The starting design was an antibody Fv set against the FKBP-type prolyl isomerase domain of FK506-binding protein 4 from Dictyostelium discoideum. Nothing here was measured: the structures are models, and every effect rests on a computed assessment of the interface.

Target: GKKVGVKYIGKLTNGKTFDSSLRTPFTFRIGIREVIRGWDIGVASMKVGGKRRLTIPADLAYGRSGAPPSIPPNATLIFDVELVSCA

Starting design: VH: EVQLVQSGAEVKKPGESLKISCKGSGYTFTDFNIGWVRQMPGKGLEWMGFIYVDDSKTNYAPSFQGQVTISADKSISTAYLQWSSLKASDTAMYYCARTRRLLFQSYFASWGQGTLVTVSS VL: DIQMTQSPSSLSASVGDRVTITCRASQSDNHDLAWYQQKPGKAPKLLIYATDKLESGVPSRFSGSGSGTDFTLTISSLQPEDFATYYCQQFEDLIFTFGQGTKVEIK

Co-folded model of the target and the binder:
Amino acid sequence: GKKVGVKYIGKLTNGKTFDSSLRTPFTFRIGIREVIRGWDIGVASMKVGGKRRLTIPADLAYGRSGAPPSIPPNATLIFDVELVSCA
Amino acid sequence: EVQLVQSGAEVKKPGESLKISCKGSGYTFTDFNIGWVRQMPGKGLEWMGFIYVDDSKTNYAPSFQGQVTISADKSISTAYLQWSSLKASDTAMYYCARTRRLLFQSYFASWGQGTLVTVSS
Amino acid sequence: DIQMTQSPSSLSASVGDRVTITCRASQSDNHDLAWYQQKPGKAPKLLIYATDKLESGVPSRFSGSGSGTDFTLTISSLQPEDFATYYCQQFEDLIFTFGQGTKVEIK
Repeated sequence: GKKVGVKYIGKLTNGKTFDSSLRTPFTFRIGIREVIRGWDIGVASMKVGGKRRLTIPADLAYGRSGAPPSIPPNATLIFDVELVSCA
Repeated sequence: EVQLVQSGAEVKKPGESLKISCKGSGYTFTDFNIGWVRQMPGKGLEWMGFIYVDDSKTNYAPSFQGQVTISADKSISTAYLQWSSLKASDTAMYYCARTRRLLFQSYFASWGQGTLVTVSS
Repeated sequence: DIQMTQSPSSLSASVGDRVTITCRASQSDNHDLAWYQQKPGKAPKLLIYATDKLESGVPSRFSGSGSGTDFTLTISSLQPEDFATYYCQQFEDLIFTFGQGTKVEIK
């Protein structure tokens, strides 16, 4: 339920970057389904200043539908994330 | 082809109940969420709430909490908006729209054609 | 509560004009800002998502920009078919919030 700030880069398994926020932290409220389920799970135990690589299967991300045009159906997503704030 | 087809226009009297529908096709219904948006005559768009179709959890705008019920029947790919007792102030156009749980954004990419609800004595 | 304030509430412009509509959020949010076009009697149509990304099939004369609390929709050269009402929309804390709308009229 806390508001967190995260810097990240997201890639498909073929190495193609589909999104990033490396300079400006992305803020969201953890644990309330505001983001994909894999982030709610993977960021929940991080400490401020921590860095983590998240490998998120499609069923915890965008599923069979994907998120065209960037994320194909049934895609596994790889995120490098840094937790920069927690309030 | 993604389509959201809503039930037809309704003319009702105050105090009557009403349930309107929104049927999705051309996509995997449980991969997306359905929101409802009210537009009173001559006014702007007001988000009423949405439903997580996969587990039927709902989230309502504060002003609509307790005023309407949002539900879904995933076996027939249909979402519903329901009133137990209509008021004249419920006269409006009601849209359903498909959302997506994006990493950090959500938007209404596909919209139903709207259901006009007229409530008059 | 997040409030979205659009400016102006209405405007009149000529074909070919550059039109700018602003949306101000009561709280900072760098994400989930969308712009919609609605013509009379029709459902809204998504134009811009994620602040600056153009939805498929939307003409390139439409663009979005902004950060923090201030966001802009620009129509670089207004066309007769752009007569409509435009809405911004934000998503934060599981709440979708629409701006009050900006009506664009062709002179």

Numbering runs sequentially along each chain, and residues without a chain label are the target's. Heavy-chain L103 and F104, in CDR-H3, sat in a hydrophobic pocket lined by Y8, F26, I36, W39 and F79, while heavy-chain R100 and L102 lay against Y62. Heavy-chain CDR-H1 met the loop at S65, CDR-H2 surrounded R33, and light-chain CDR-L3 formed salt bridges with K3 and R29.

## Step 1: Two leucines

Heavy-chain L103→V was paired with light-chain L94→E. The first leucine had packed against Y8, I36, W39 and F79, its backbone hydrogen-bonding to Y62; the second had touched I32 and E34. The pair was predicted to be damaging, and no reliable pose emerged. Valine may underfill the pocket, or glutamate may repel E34.

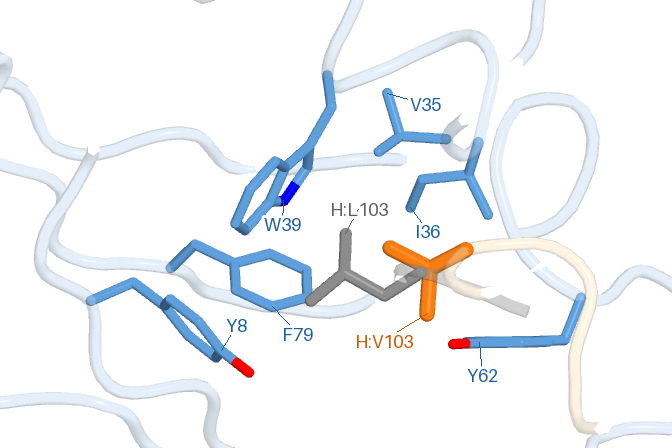
Heavy-chain L103→V near Y8, I36, W39 and F79, with the old side chain gray, the new one orange and target residues blue. Dashes in these pictures mark polar contacts in a single prediction; the text goes by what most predictions agree on, which may be fewer bonds.

## Step 2: Charge in CDR-H3

Heavy-chain R101→D reversed a positive charge lying close to R33. The edit was predicted to be tolerated, with no gain, and was not kept. The aspartate rested on Y62 instead of pairing with R33, so removing the apparent repulsion did not seem to be enough.

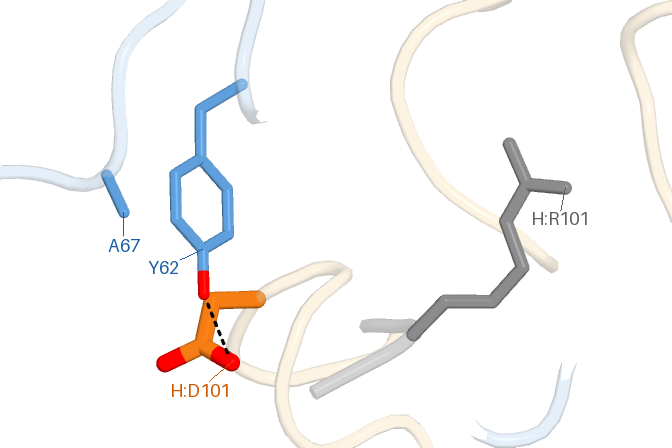
Heavy-chain R101→D near Y62 and A67, with the old binder overlaid on the new pose.

## Step 3: CDR-H2 and CDR-L3

Heavy-chain Y52→N came with light-chain D93→H. The tyrosine had leaned on R33; the aspartate had a salt bridge to R29 and a backbone hydrogen bond to the like-charged E34. The predicted effect was negative, leaving the pose uncertain. Losing either the ring or the charge pair could be responsible.

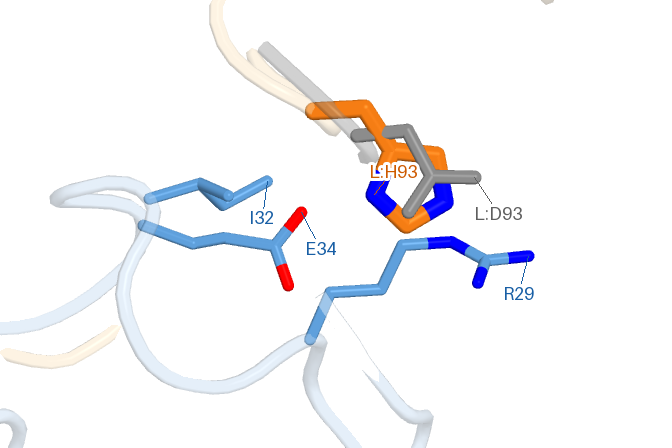
Light-chain D93→H near R29, I32 and E34.

## Step 4: A ring in CDR-H1

Heavy-chain D31→Y replaced an aspartate hydrogen-bonded to the side chain and backbone of S65. This was predicted to be damaging. The model could not place the binder confidently, perhaps because a bulky ring cannot reproduce the carboxylate's close polar fit.

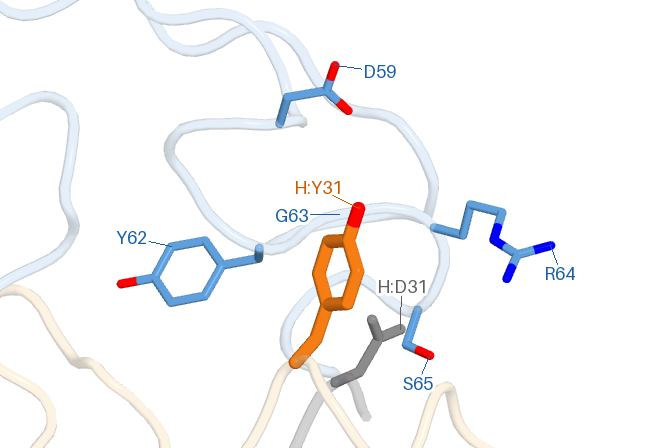
Heavy-chain D31→Y near Y62, G63, R64 and S65.

## Step 5: Serine in CDR-H2

Heavy-chain Y52→S removed the ring lying against R33, this time alone. Again the predicted effect was negative, with no dependable pose. An aromatic face suits arginine's flat, charged end, and neither serine nor the earlier asparagine offers one.

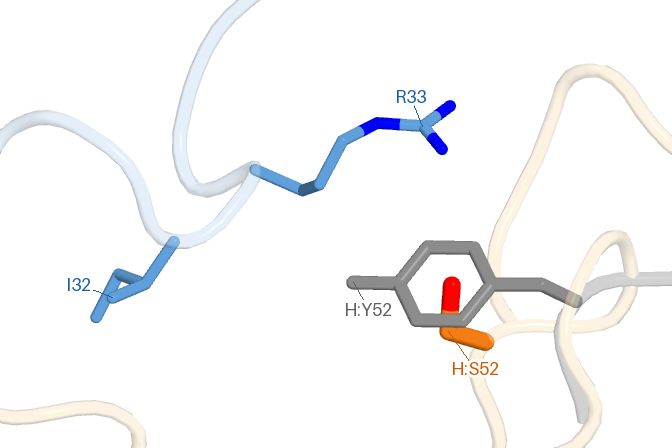
Heavy-chain Y52→S beside I32 and R33.

## Step 6: Charge in CDR-L1

Light-chain D32→R changed a residue with no lasting target contact. It was predicted to be advantageous, and the result became the best design so far. The arginine formed a salt bridge with D19, hydrogen-bonded to Y8 and packed against F26. Its length and positive charge probably suited this acidic spot on the pocket's rim.

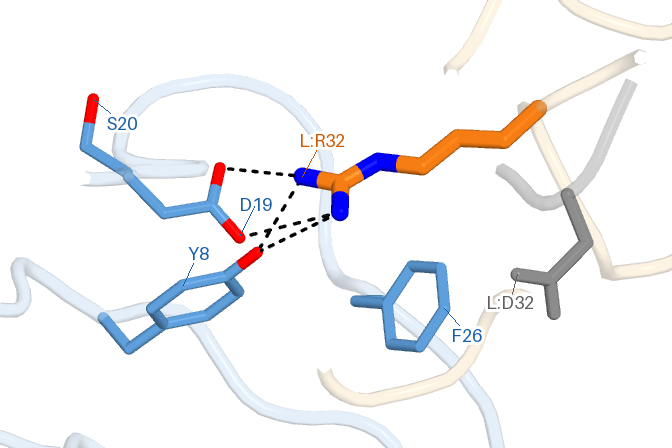
Light-chain D32→R near Y8, D19 and F26, with the old binder overlaid on the new pose.

## Step 7: Two aspartates

Heavy-chain D31→N altered the hydrogen-bonding partner of S65, while light-chain D29→Y replaced a residue resting on T27. Together they were predicted to be damaging. The asparagine only grazed R64, and the tyrosine found no stable partner. Both positions lost contacts, so either may have contributed.

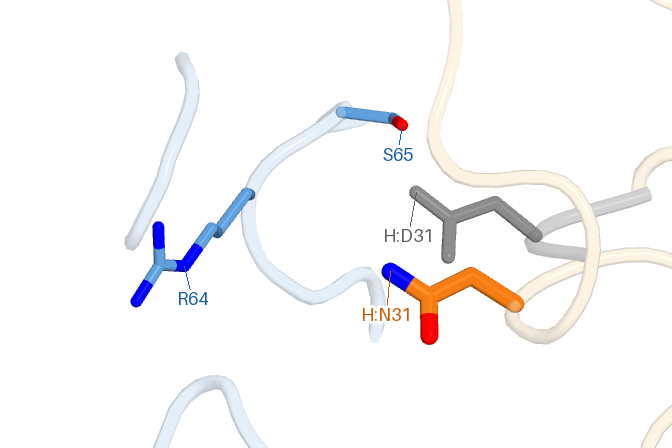
Heavy-chain D31→N beside R64 and S65.

## Step 8: Neighbours in CDR-H1

Heavy-chain T28→Y and D31→E changed residues that had touched R64 and hydrogen-bonded to S65, respectively. The predicted effect was positive, and both edits entered the best design so far.

The tyrosine covered R64 and S65. The glutamate packed against G63 and R64, formed a salt bridge with R64, and hydrogen-bonded to S65 and the backbone of both R64 and S65. Heavy-chain R100 also regained its starting contacts with Y62 and G66. A longer acid plausibly reached this loop better, although the ring may share the credit.

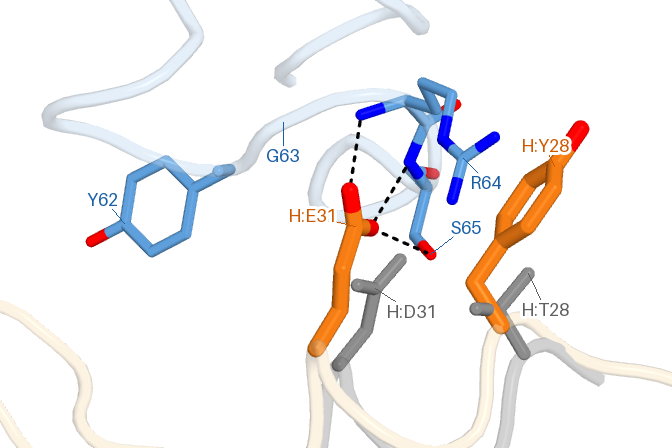
Heavy-chain T28→Y and D31→E near G63, R64 and S65.

## Step 9: Two nonpolar replacements

Heavy-chain R101→M accompanied light-chain D29→L. By now the arginine lay along R33, E34 and V35, hydrogen-bonding to the V35 backbone, and the aspartate paired with K3. The edits were predicted to be tolerated, without earning a place. Methionine touched only E34, leucine made no regular contact, and heavy-chain F104 left F26. Relief of repulsion from R33 may have offset these losses.

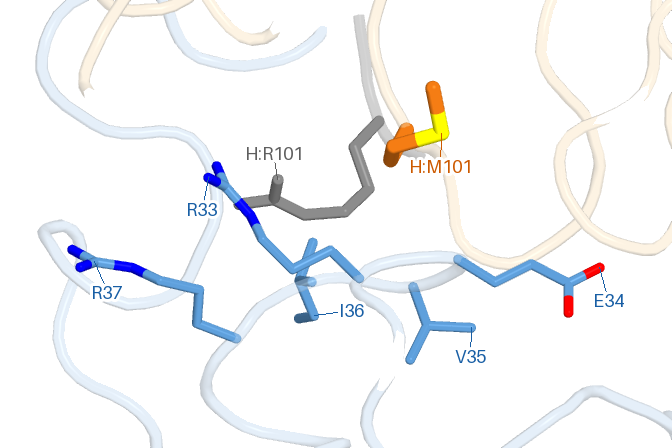
Heavy-chain R101→M near R33, E34 and V35.

## Step 10: The CDR-H1 aromatics

Heavy-chain Y28→W and F32→L replaced rings that both touched S65, the tyrosine also covering R64. The combination was predicted to be damaging. Tryptophan kept those contacts, but leucine lost S65. Heavy-chain R100 released Y62 and G66, while heavy-chain R101 gained a hydrogen bond to the R33 backbone. The edits may have disturbed how the neighbouring loops sat.

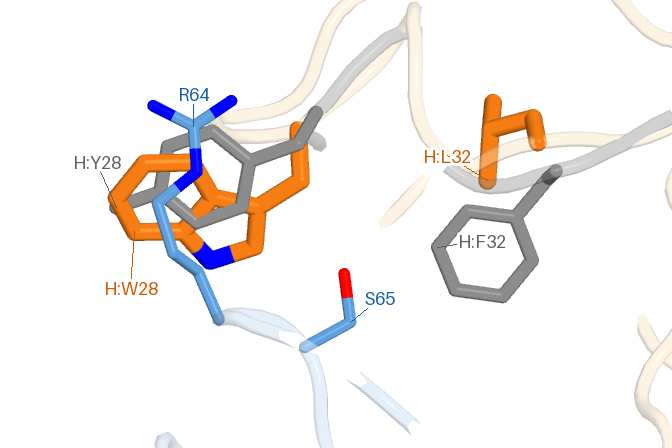
Heavy-chain Y28→W and F32→L beside R64 and S65.

## Step 11: An acid in CDR-H1

Heavy-chain F32→D exchanged the ring against S65 for a small acid. The predicted effect was neutral, so phenylalanine stayed. Aspartate made no persistent contact, heavy-chain R100 lost Y62, and heavy-chain R101 hydrogen-bonded to the R33 backbone. The ring thus looked dispensable, hinting that step 10 involved the tryptophan or the combination.

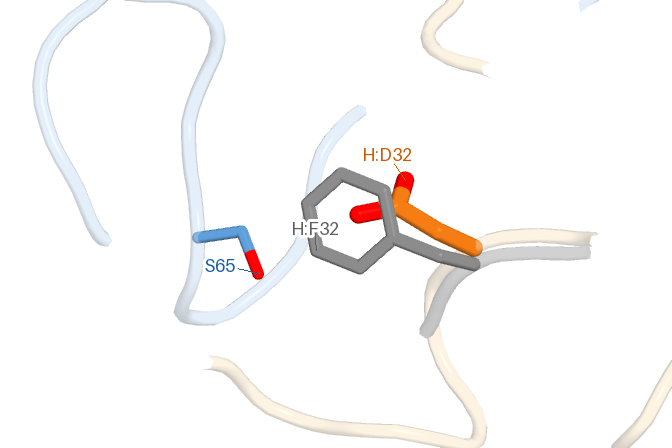
Heavy-chain F32→D beside S65.

## Step 12: Phenylalanine in CDR-H1

Heavy-chain E31→F removed the glutamate bonded to R64 and S65. It was predicted to be severely damaging, and no trustworthy pose remained. Phenylalanine offers neither charge nor side-chain hydrogen bonds. Together with the tyrosine and asparagine variants, this suggested that the position needed an acid.

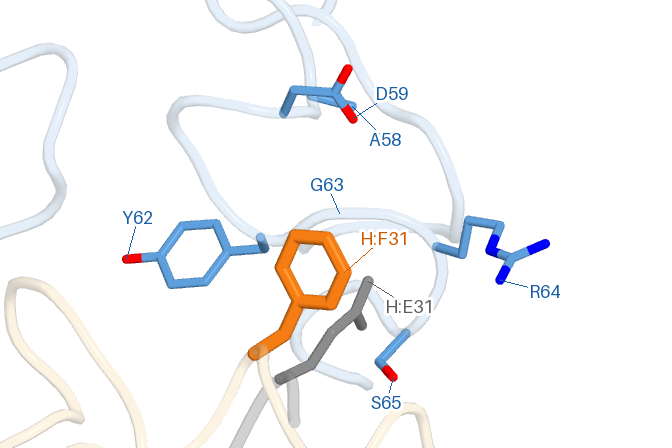
Heavy-chain E31→F near G63, R64 and S65.

## Step 13: An amide in CDR-H1

Heavy-chain F32→Q again replaced the ring touching S65. Glutamine was predicted to be tolerated, and the best design so far stood. It just brushed S65, and heavy-chain R100 and R101 shifted contacts as in step 11, reinforcing the impression of a permissive position.

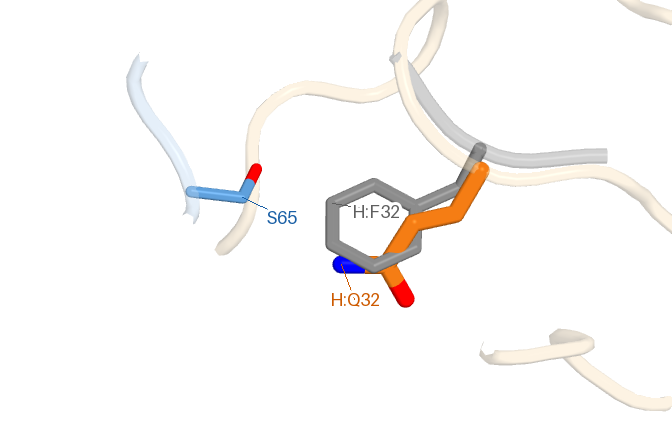
Heavy-chain F32→Q beside S65.

## Step 14: Either side of the CDR-H3 tip

Heavy-chain R101→V replaced the arginine along R33, E34 and V35, and heavy-chain F104→H the ring against Y8 and F26. The pair was predicted to be advantageous and was carried forward.

Valine kept the packing without placing a positive charge near R33. Histidine retained both aromatic neighbours and added a hydrogen bond to Y8. Light-chain H31 took over from light-chain N30 against F26, and heavy-chain L103 lost its backbone bond to Y62. Either edit could explain the gain, although earlier replacements of the arginine had brought none.

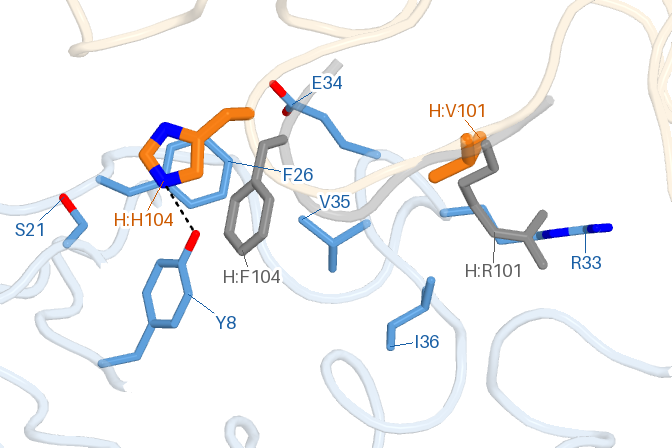
Heavy-chain R101→V and F104→H near Y8, F26, R33, E34 and V35.

## Step 15: CDR-H3 and CDR-L3

Heavy-chain V101→D replaced the valine against R33, E34 and V35; light-chain F96→Y changed a residue without consistent target contact. The predicted effect was strongly negative. The binder shifted, aspartate moved to Y62, heavy-chain R100 lost Y62 and G66, and the tyrosine still found no partner. Aspartate had been tolerated in step 2, so the cost may reflect losing valine's packing in this altered setting, or an indirect effect of the tyrosine.

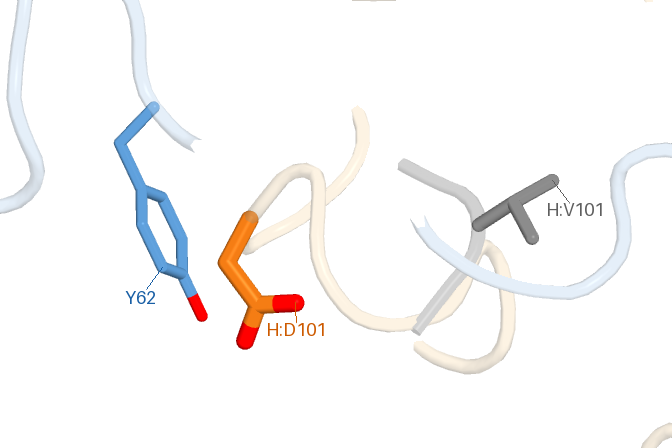
Heavy-chain V101→D near Y62, with the old binder overlaid on the new pose.

## Step 16: CDR-H1 and CDR-L1

Heavy-chain Y28→I changed the ring over R64 and S65, and light-chain R32→F the salt-bridge partner of D19. These edits were predicted to be damaging. Isoleucine touched only R64, and phenylalanine held no contact. Despite new backbone bonds elsewhere, heavy-chain E31 lost its salt bridge and heavy-chain H104 its hydrogen bond to Y8. Weaker polar anchoring on both sides is a likely explanation.

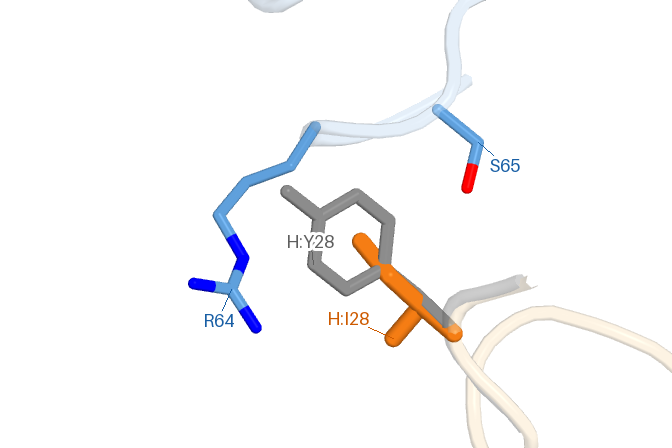
Heavy-chain Y28→I beside R64 and S65.

## What this target wants

The best design overall came from step 14, carrying heavy-chain T28→Y, D31→E, R101→V and F104→H with light-chain D32→R. Its interface was modelled confidently and predicted to be far better than the starting one.

Final design: VH: EVQLVQSGAEVKKPGESLKISCKGSGYYFTEFNIGWVRQMPGKGLEWMGFIYVDDSKTNYAPSFQGQVTISADKSISTAYLQWSSLKASDTAMYYCARTRVLLHQSYFASWGQGTLVTVSS VL: DIQMTQSPSSLSASVGDRVTITCRASQSDNHRLAWYQQKPGKAPKLLIYATDKLESGVPSRFSGSGSGTDFTLTISSLQPEDFATYYCQQFEDLIFTFGQGTKVEIK

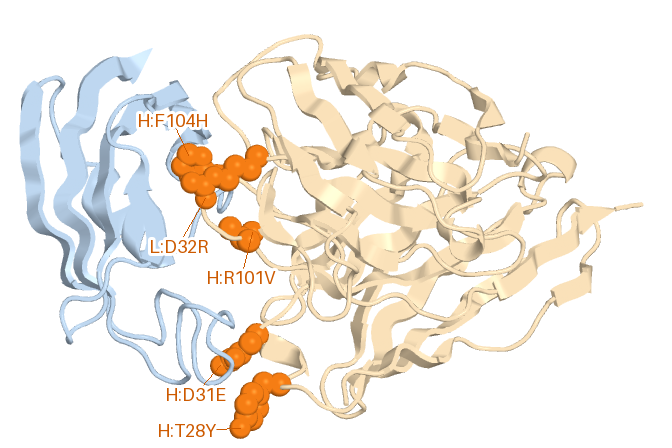
The final complex, with the target pale blue, the binder pale orange and side chains differing from the start as orange spheres.

The predictions favored a hydrophobic centre ringed by matched charges. The clearest preferences were an acid at heavy-chain 31 facing R64 and S65, an aromatic ring at heavy-chain 52 against R33, and arginine at light-chain 32 reaching D19. Paired edits also supported heavy-chain Y28 over R64, V101 along R33 to V35, and H104 hydrogen-bonding to Y8. Heavy-chain L103 in the pocket and light-chain D93 and L94 looked worth preserving, though none was tested alone. Heavy-chain 32 accepted polar replacements.

The predictions argued against rings at heavy-chain 31 and small polar residues at heavy-chain 52. Less certainly, they disfavored shortening heavy-chain L103, replacing heavy-chain V101 with an acid, or removing the charge opposite D19.